Designing a nanobody against a universal stress protein

A glutamate sits on a loop of the universal stress protein from Thioalkalivibrio, a negative charge just ahead of a stretch rich in leucine. This protein is our target, and its sequence is: MAAYQRILVCLDLDPHCGQTLSRAARLAQACGARLEAIHVVEHHAPMDLDYGLGGLPGIELDLPALLKVARERLDGLMREAGLEETPREVLAGMAHLEIPRLAEERDVDLIVMGAHARRGLERLLGSTTRAVLNHAPCDVLAVRLEKQPQP

The starting binder is a nanobody: QVQLQESGGGLVQAGGSLRLSCAASGQTDDIYLMGWFRQAPGKEREFVALILWNIGYTYYADSVQGRFTISRDNAETTVYLQMNSLKPEDTAVYYCAALARDPYSSGSRELYWGQGTQVTVSS

Modelled complex:
Amino acid sequence: MAAYQRILVCLDLDPHCGQTLSRAARLAQACGARLEAIHVVEHHAPMDLDYGLGGLPGIELDLPALLKVARERLDGLMREAGLEETPREVLAGMAHLEIPRLAEERDVDLIVMGAHARRGLERLLGSTTRAVLNHAPCDVLAVRLEKQPQP
Amino acid sequence: QVQLQESGGGLVQAGGSLRLSCAASGQTDDIYLMGWFRQAPGKEREFVALILWNIGYTYYADSVQGRFTISRDNAETTVYLQMNSLKPEDTAVYYCAALARDPYSSGSRELYWGQGTQVTVSS
Repeated sequence: MAAYQRILVCLDLDPHCGQTLSRAARLAQACGARLEAIHVVEHHAPMDLDYGLGGLPGIELDLPALLKVARERLDGLMREAGLEETPREVLAGMAHLEIPRLAEERDVDLIVMGAHARRGLERLLGSTTRAVLNHAPCDVLAVRLEKQPQP
Repeated sequence: QVQLQESGGGLVQAGGSLRLSCAASGQTDDIYLMGWFRQAPGKEREFVALILWNIGYTYYADSVQGRFTISRDNAETTVYLQMNSLKPEDTAVYYCAALARDPYSSGSRELYWGQGTQVTVSS
């Protein structure tokens, strides 16, 4: 019976993504699979910042600086999860394009990503997760994220 | 749909401090950026500070660099602006802003504004 051999966990570095990482790590261990982690810094030329902030010119942010901050966050998350030796990477681009492309390039057979719960008639997957599902070259596991309870 | 509620404005003496809060509610899962703008009477709205929500990258207008600090609450969709060493020229209505992805299209973005909170810095 075939089991997953190469798992790619995609983390958006939100407060709940530790749940996504933990689920992927447990599954990788159960399957004896290789685990890799990524984060995609969404790099939209001036359009995101132009249209959103009234033409503020200083918002075309230094991409190397963004990548550095994102790498520090990903490294911290992996360390906190006890996965300091697990391969990981920060990419720039559009997540819904980069994730399927990387999965195909590296022969990934399972993509794991978080899915935020939505209420009522809006129980739809987030835009990135839905787009990845439509273009993925392999199985996708959407980990349902729950906000942590307050003590 | 996202709703933004500012609080924390008020009257303060020059050299003093205030902390503004902005709580987001509604469809907040697609917010990737929050920030603060301000508008003094008779002037254009100007950028103050922003934070990229997930990675925590912050960026400040030159006029407030070193005096203001933007931060976020990990448990809530709330952004804060700690304003130190306040000057009379910081007097303005401060607006919270949030930029969110369209949950049905990965290429579309929507900008939301709060109603504003008044900050007045007296000599």

Structures and outcomes here are all computed, so each change in binding is a prediction and not a measurement. Residues are numbered sequentially along each chain, not by an antibody scheme. Each design is made from, and compared with, the best so far, called the incumbent.

The first design combines Y32D in CDR1 with L50Y, I55V and Y59V in CDR2. Y32 has no steady partner, L50 touches target I59, and Y59 touches target I59 and L61. I55 rests against target H39, V69 and A70, with its backbone hydrogen bonded to R73. Predicted affinity falls sharply, and no reliable placement of the binder emerges. Disturbing several nonpolar contacts at once may be responsible, but no single replacement can be blamed.

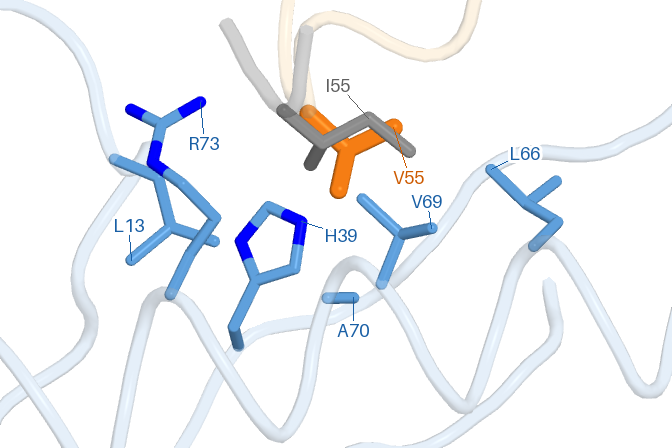
I55V is shown near target H39, V69, A70 and R73, with the old side chain gray, the new one orange and target residues blue. The close-ups each come from a single predicted structure, whose polar contacts are dashed; the discussion ignores those that don't recur across predictions.

Next comes R109Y in CDR3. The arginine forms a salt bridge with target E42, the loop glutamate, and both touches and hydrogen bonds to target H44. Predicted affinity rises greatly, and this design becomes the incumbent. The tyrosine hydrogen bonds to E42 and lies against target A45 and D48. Binder Y32 also engages, touching E42 and A45 and bonding to the E42 backbone. Tyrosine probably suits this spot because it offers the glutamate a polar partner while laying a ring against the neighboring helix.

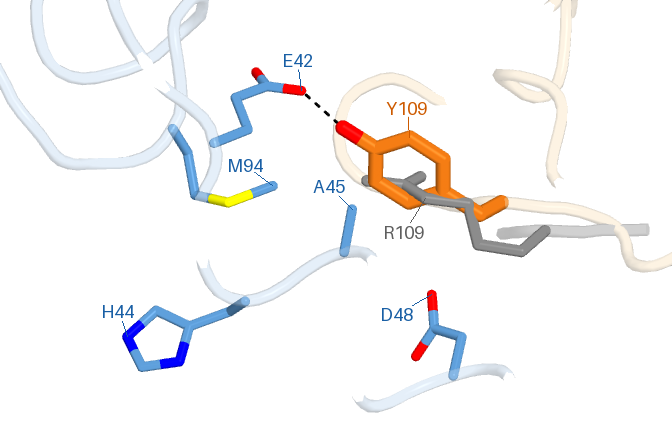
R109Y is shown with target E42, H44, A45 and D48.

Y32A, L50V, N54M and Y59L are then made together. Y32 holds its new contacts, L50 and Y59 still meet target I59, and N54 in CDR2 touches target L13 and D14 while hydrogen bonding to R73 and the backbone of D12. The result is expected to be a much weaker binder. With no dependable pose, contacts cannot tell us which replacement matters.

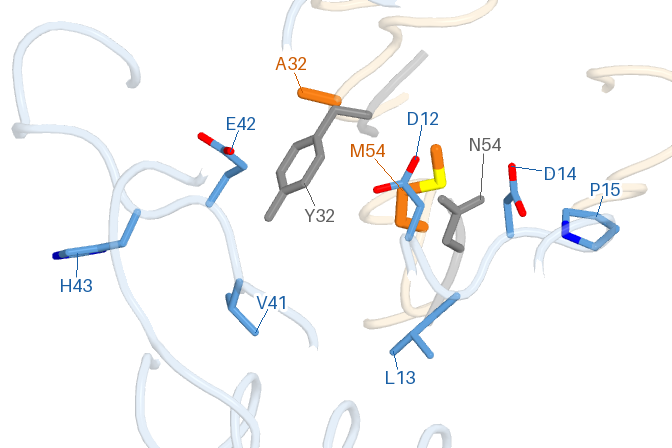
N54M and Y32A are shown with target D12, L13, D14 and E42.

The following design makes N54M alone, replacing the amide beside target D12, L13 and D14. Predicted affinity decreases steeply. Methionine keeps the D14 contact and the bond from its own backbone to target R73, but loses the D12 bond and the L13 contact. A longer side chain with no hydrogen bond donor seems a poor match for this loop.

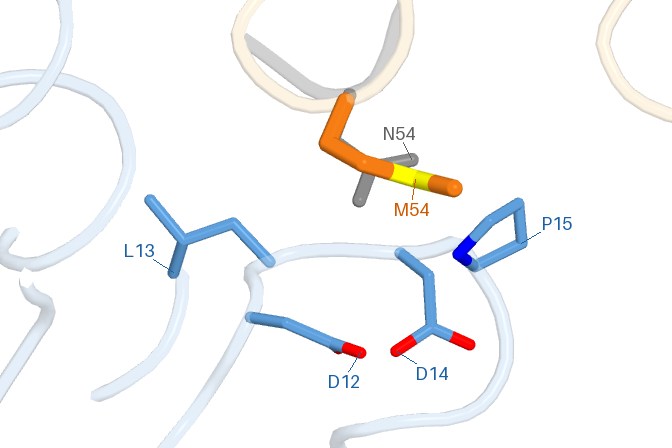
N54M is shown beside target D12, L13, D14 and P15.

In CDR1, D29N replaces an aspartate that touches target H116 and forms a salt bridge with target K147. Predicted affinity is essentially unchanged, so the incumbent stays. Asparagine retains the H116 contact without the salt bridge. The charge pair apparently adds little, as is common where water competes for both partners.

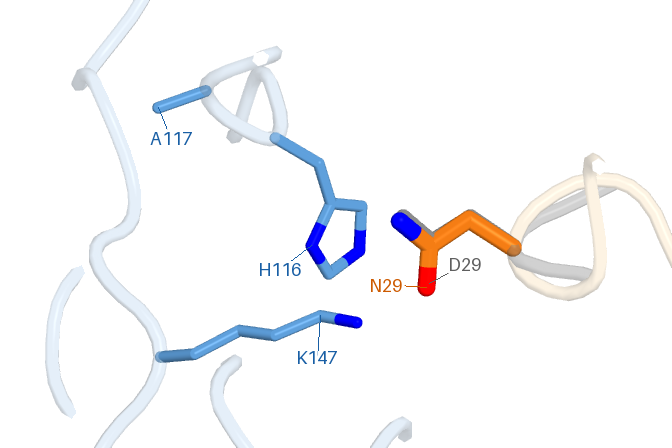
D29N is shown with target H116, A117 and K147.

Another design joins Y32F to the CDR3 replacements D102E, Y109S and L111V. Both tyrosines hydrogen bond to target E42, the D102 backbone bonds to target S127, and L111 touches target L49. There is a large fall in predicted affinity. The binder shifts: F32 meets target Y51, V111 meets target G52, and E102 and S109 only graze the surface. Losing the tyrosines' hold on E42 is a plausible cause, though the replacements are not separated.

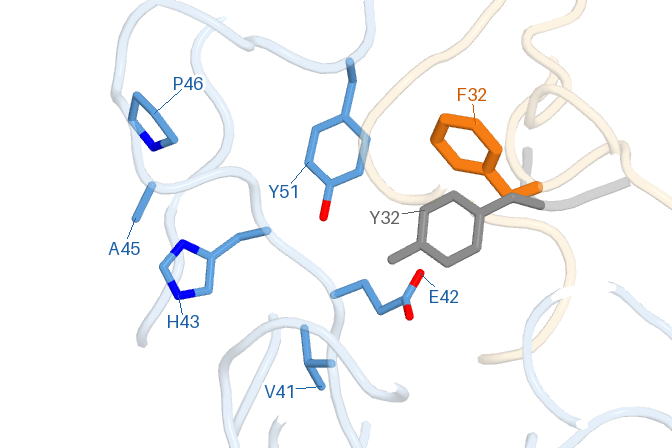
Y32F is shown with target E42, A45 and Y51.

Y104L alters a CDR3 tyrosine that only brushes target S127 and R130. Predicted affinity holds about level, and the replacement is not kept. Leucine finds target R123, but a new contact need not bring a net gain.

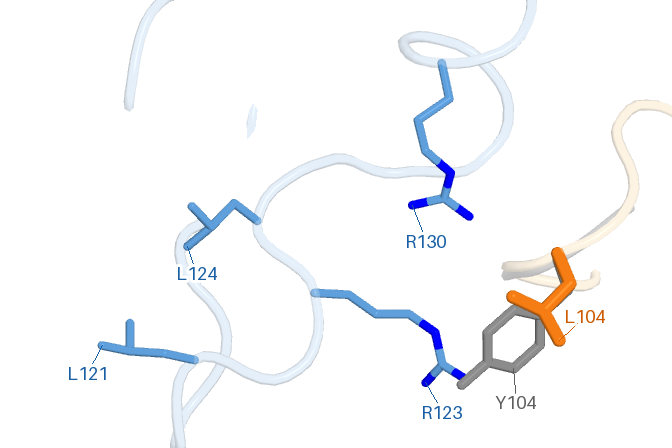
Y104L is shown with target L121, R123, L124 and R130.

Back in CDR2, L52F replaces a leucine resting on target L66. This design is expected to be a stronger binder and becomes the incumbent. Phenylalanine reaches target L61 as well as L66. In the framework, F37 gains target I59 and F47 gains target G58, while some contacts elsewhere lapse, including that of binder L50 with I59. The larger ring probably fills this hydrophobic patch more completely.

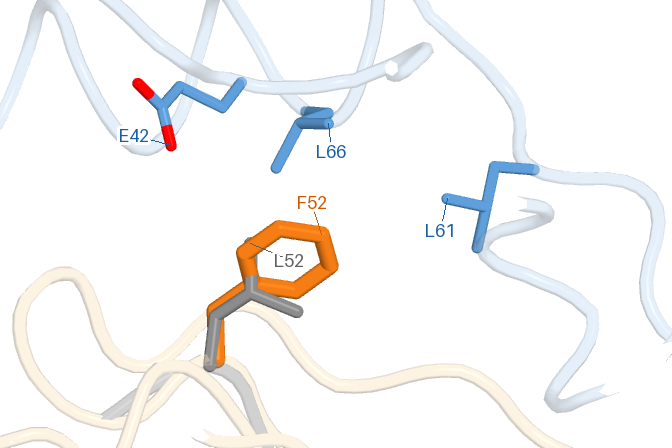
L52F is shown with target L61 and L66.

The next design carries F52W, I55H, Y59E and D102H. F52 sits on target L61 and L66, I55 on target L13 and A70, and Y59 along target I59, E60 and L61, bonding to the E60 backbone. D102 has its backbone bond to target S127. Predicted affinity falls a long way, and the binder's position becomes uncertain. Putting polar or charged groups on a largely nonpolar surface could explain this, as could the bulk of tryptophan.

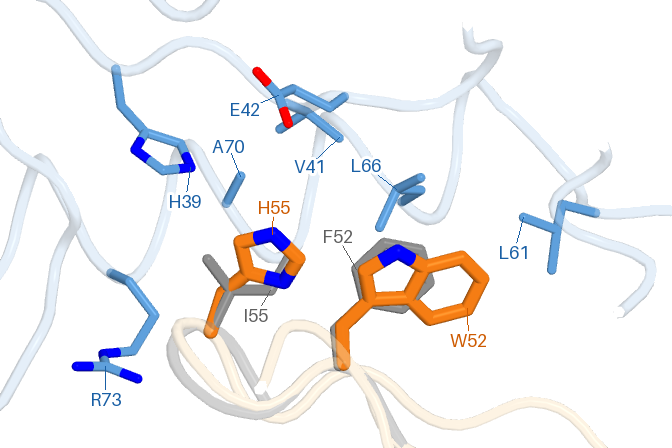
I55H and F52W are laid onto the earlier design's pose, near target L61, L66, A70 and R73.

S106P changes a CDR3 serine in contact with target H96 and S127. Predicted affinity stays much the same, and the incumbent is retained. Proline keeps both neighbors and adds target A131, so its rigid ring appears to fit without a clear benefit of its own.

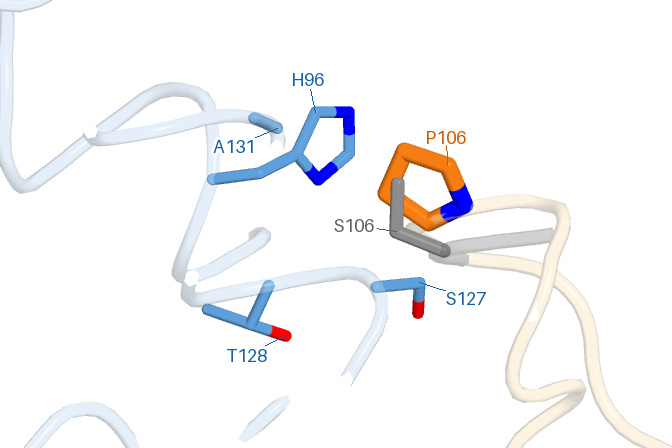
S106P is shown with target H96, S127 and A131.

Y57V in CDR2 is now combined with P103K, Y104L and S106N in CDR3. Y57 lies along target A65, L66 and V69, and the P103 backbone bonds to target R130. Y104 makes only glancing contact, while S106 meets target H96 and S127. A far weaker binder is expected, and no trustworthy pose is found. Y104L is neutral alone in an earlier incumbent, so suspicion falls on the others, perhaps on removing the Y57 ring from the helix or placing lysine near R130.

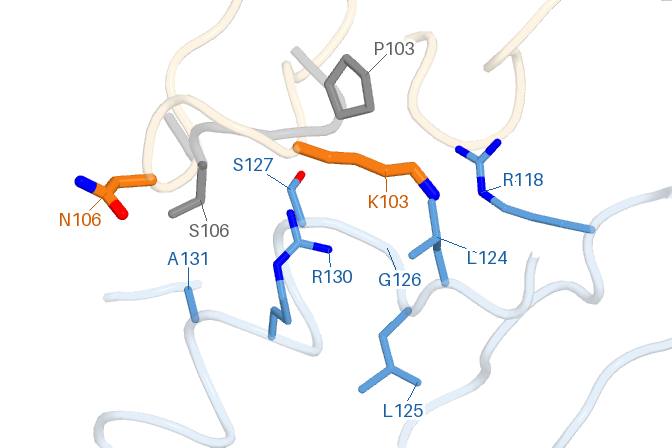
P103K and S106N are shown with target S127, R130 and A131.

N54S returns to the asparagine that bonds to the target D12 backbone and touches L13 and D14. Predicted affinity decreases. Like methionine, serine keeps target D14 and R73 but loses D12 and L13. Serine can donate a hydrogen bond, so polarity alone seems insufficient, and the reach and shape of asparagine probably matter.

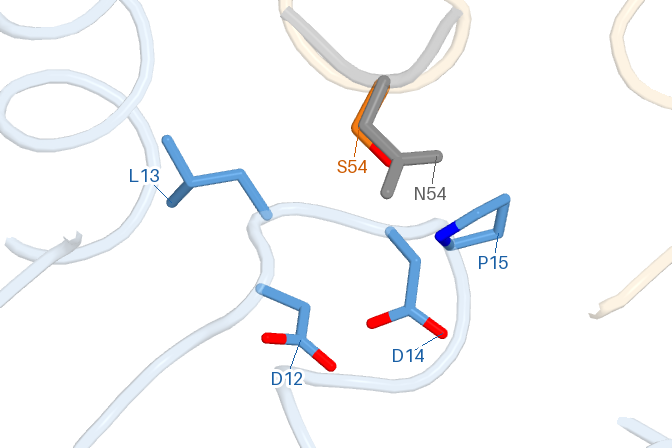
N54S is shown beside target D12, L13, D14 and P15.

L99Y replaces a CDR3 leucine lying against target L49. The predicted affinity falls markedly. Tyrosine merely skims target P46 and L49, and binder D102 and S106 lose their hold on target S127. New hydrogen bonds elsewhere, to target R73 and H96, do not compensate. The ring may be too large for this position, unsettling the rest of CDR3.

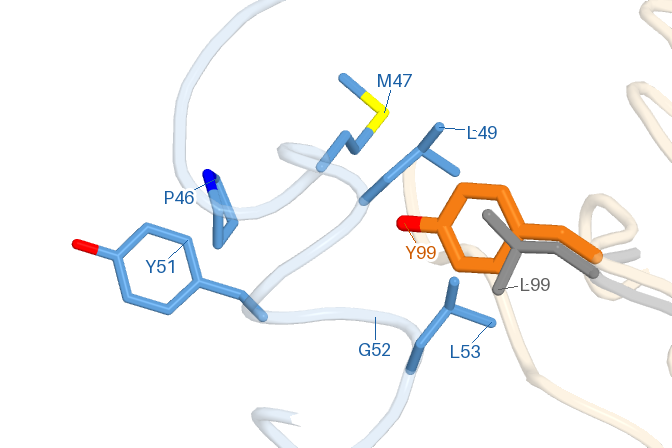
L99Y is shown with target P46, L49 and Y51.

A design confined to CDR3 makes S105R, S106P, E110D and L111A. S106 touches target H96 and S127, S105 and L111 only graze target S127 and L53 respectively, and E110 has no steady partner. Predicted affinity increases, and all four replacements pass into the new incumbent. P106 adds target A131, while the other three still make little or no contact. The pose shifts, bringing binder F37 onto target L49, F52 onto target P46 and I55 onto target V41. Binder N54 loses its D12 bond, and binder R72 is no longer close to the like charge of target R73. Since S106P alone is neutral, the gain probably involves the other replacements and this reseating.

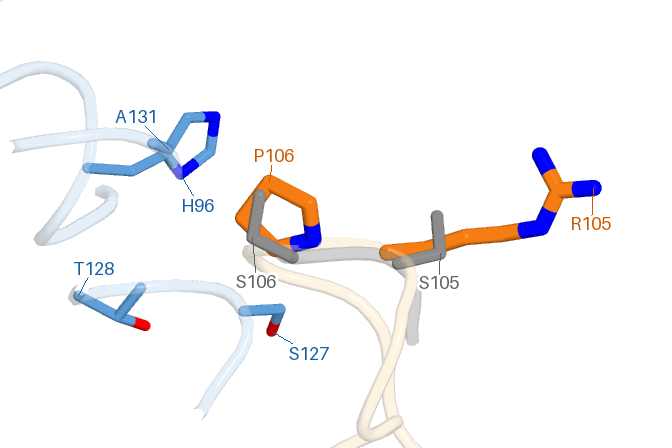
S106P and S105R are shown with target H96, S127, T128 and A131.

P106F then replaces the proline nestled against target H96, S127 and A131. This is expected to be a weaker binder. Phenylalanine keeps S127 and A131 but trades H96 for target R130, and binder I55 loses target V41 and L66. With serine and proline both accommodated, the position seems to prefer a compact residue.

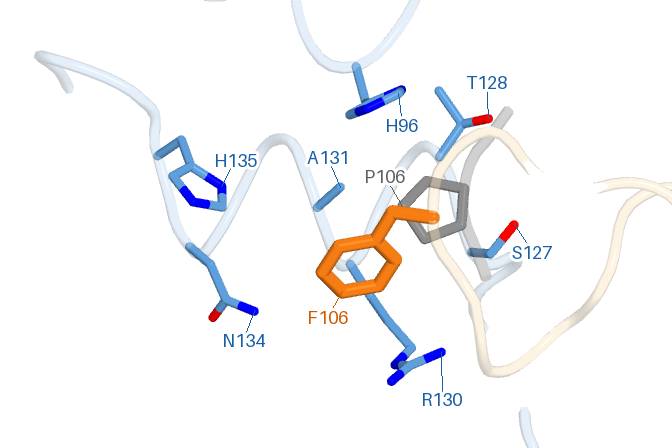
P106F is shown with target H96, S127, R130 and A131.

Y109R restores the starting arginine in place of a tyrosine that touches target E42, A45 and D48 and hydrogen bonds to E42 and D48. Predicted affinity falls heavily. Arginine recovers the E42 salt bridge but not the helix contacts, and binder Y32 and L33 lose target A45 and P46. The exchange gives a consistent answer in both directions, suggesting that ring packing with hydrogen bonding is worth more here than complementary charge.

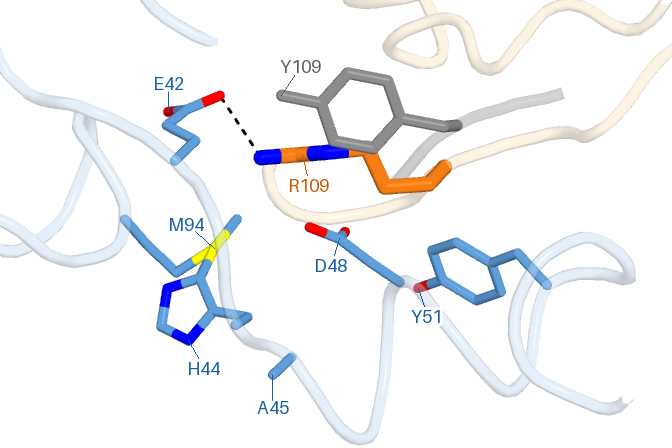
Y109R is shown with target E42, H44, A45 and D48.

P103S changes the CDR3 proline whose backbone bonds to target R130. Predicted affinity scarcely moves, and the incumbent stands. Serine makes only light contact with target S127 and R130, so neither the ring nor that bond appears essential.

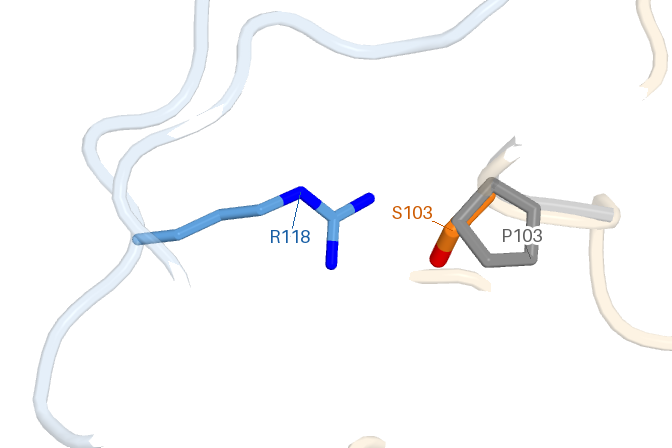
P103S is shown with target R118.

The best design overall carries L52F, S105R, S106P, R109Y, E110D and L111A, and is expected to be a much stronger binder than the starting nanobody. Its sequence is: QVQLQESGGGLVQAGGSLRLSCAASGQTDDIYLMGWFRQAPGKEREFVALIFWNIGYTYYADSVQGRFTISRDNAETTVYLQMNSLKPEDTAVYYCAALARDPYRPGSYDAYWGQGTQVTVSS

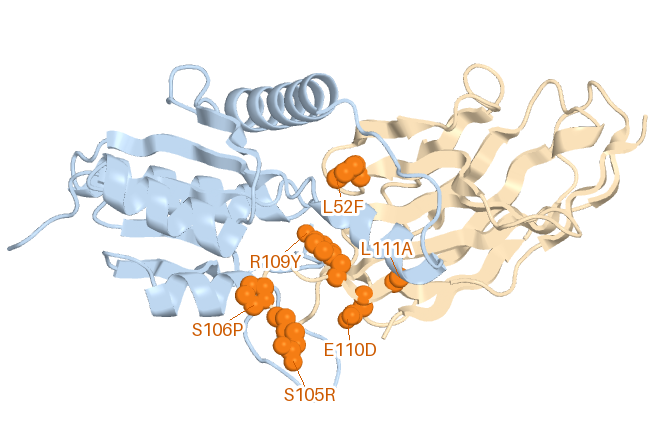
The whole final complex is shown with the target pale blue, the binder pale orange and the side chains that differ from the start as orange spheres.

Against this target, the predictions most clearly favor tyrosine at binder position 109, hydrogen bonding to target E42 and covering A45 and D48, with binder Y32 alongside. They also favor phenylalanine at 52 against target L61 and L66. Binder I55, Y57 and Y59 and framework F37 and F47 extend that hydrophobic face, although none is tested alone. Asparagine is preferred at 54 beside target L13 and D14, leucine at 99 against target L49, and a compact residue at 106 near target H96 and S127. Binder positions 29, 103 and 104 tolerate the single replacements tried.

The predictions disfavor arginine at 109 despite its salt bridge, methionine or serine at 54, and the aromatic rings tried at 99 and 106. They also disfavor combinations that strip the tyrosines from target E42 or make the hydrophobic face of CDR2 smaller or more polar.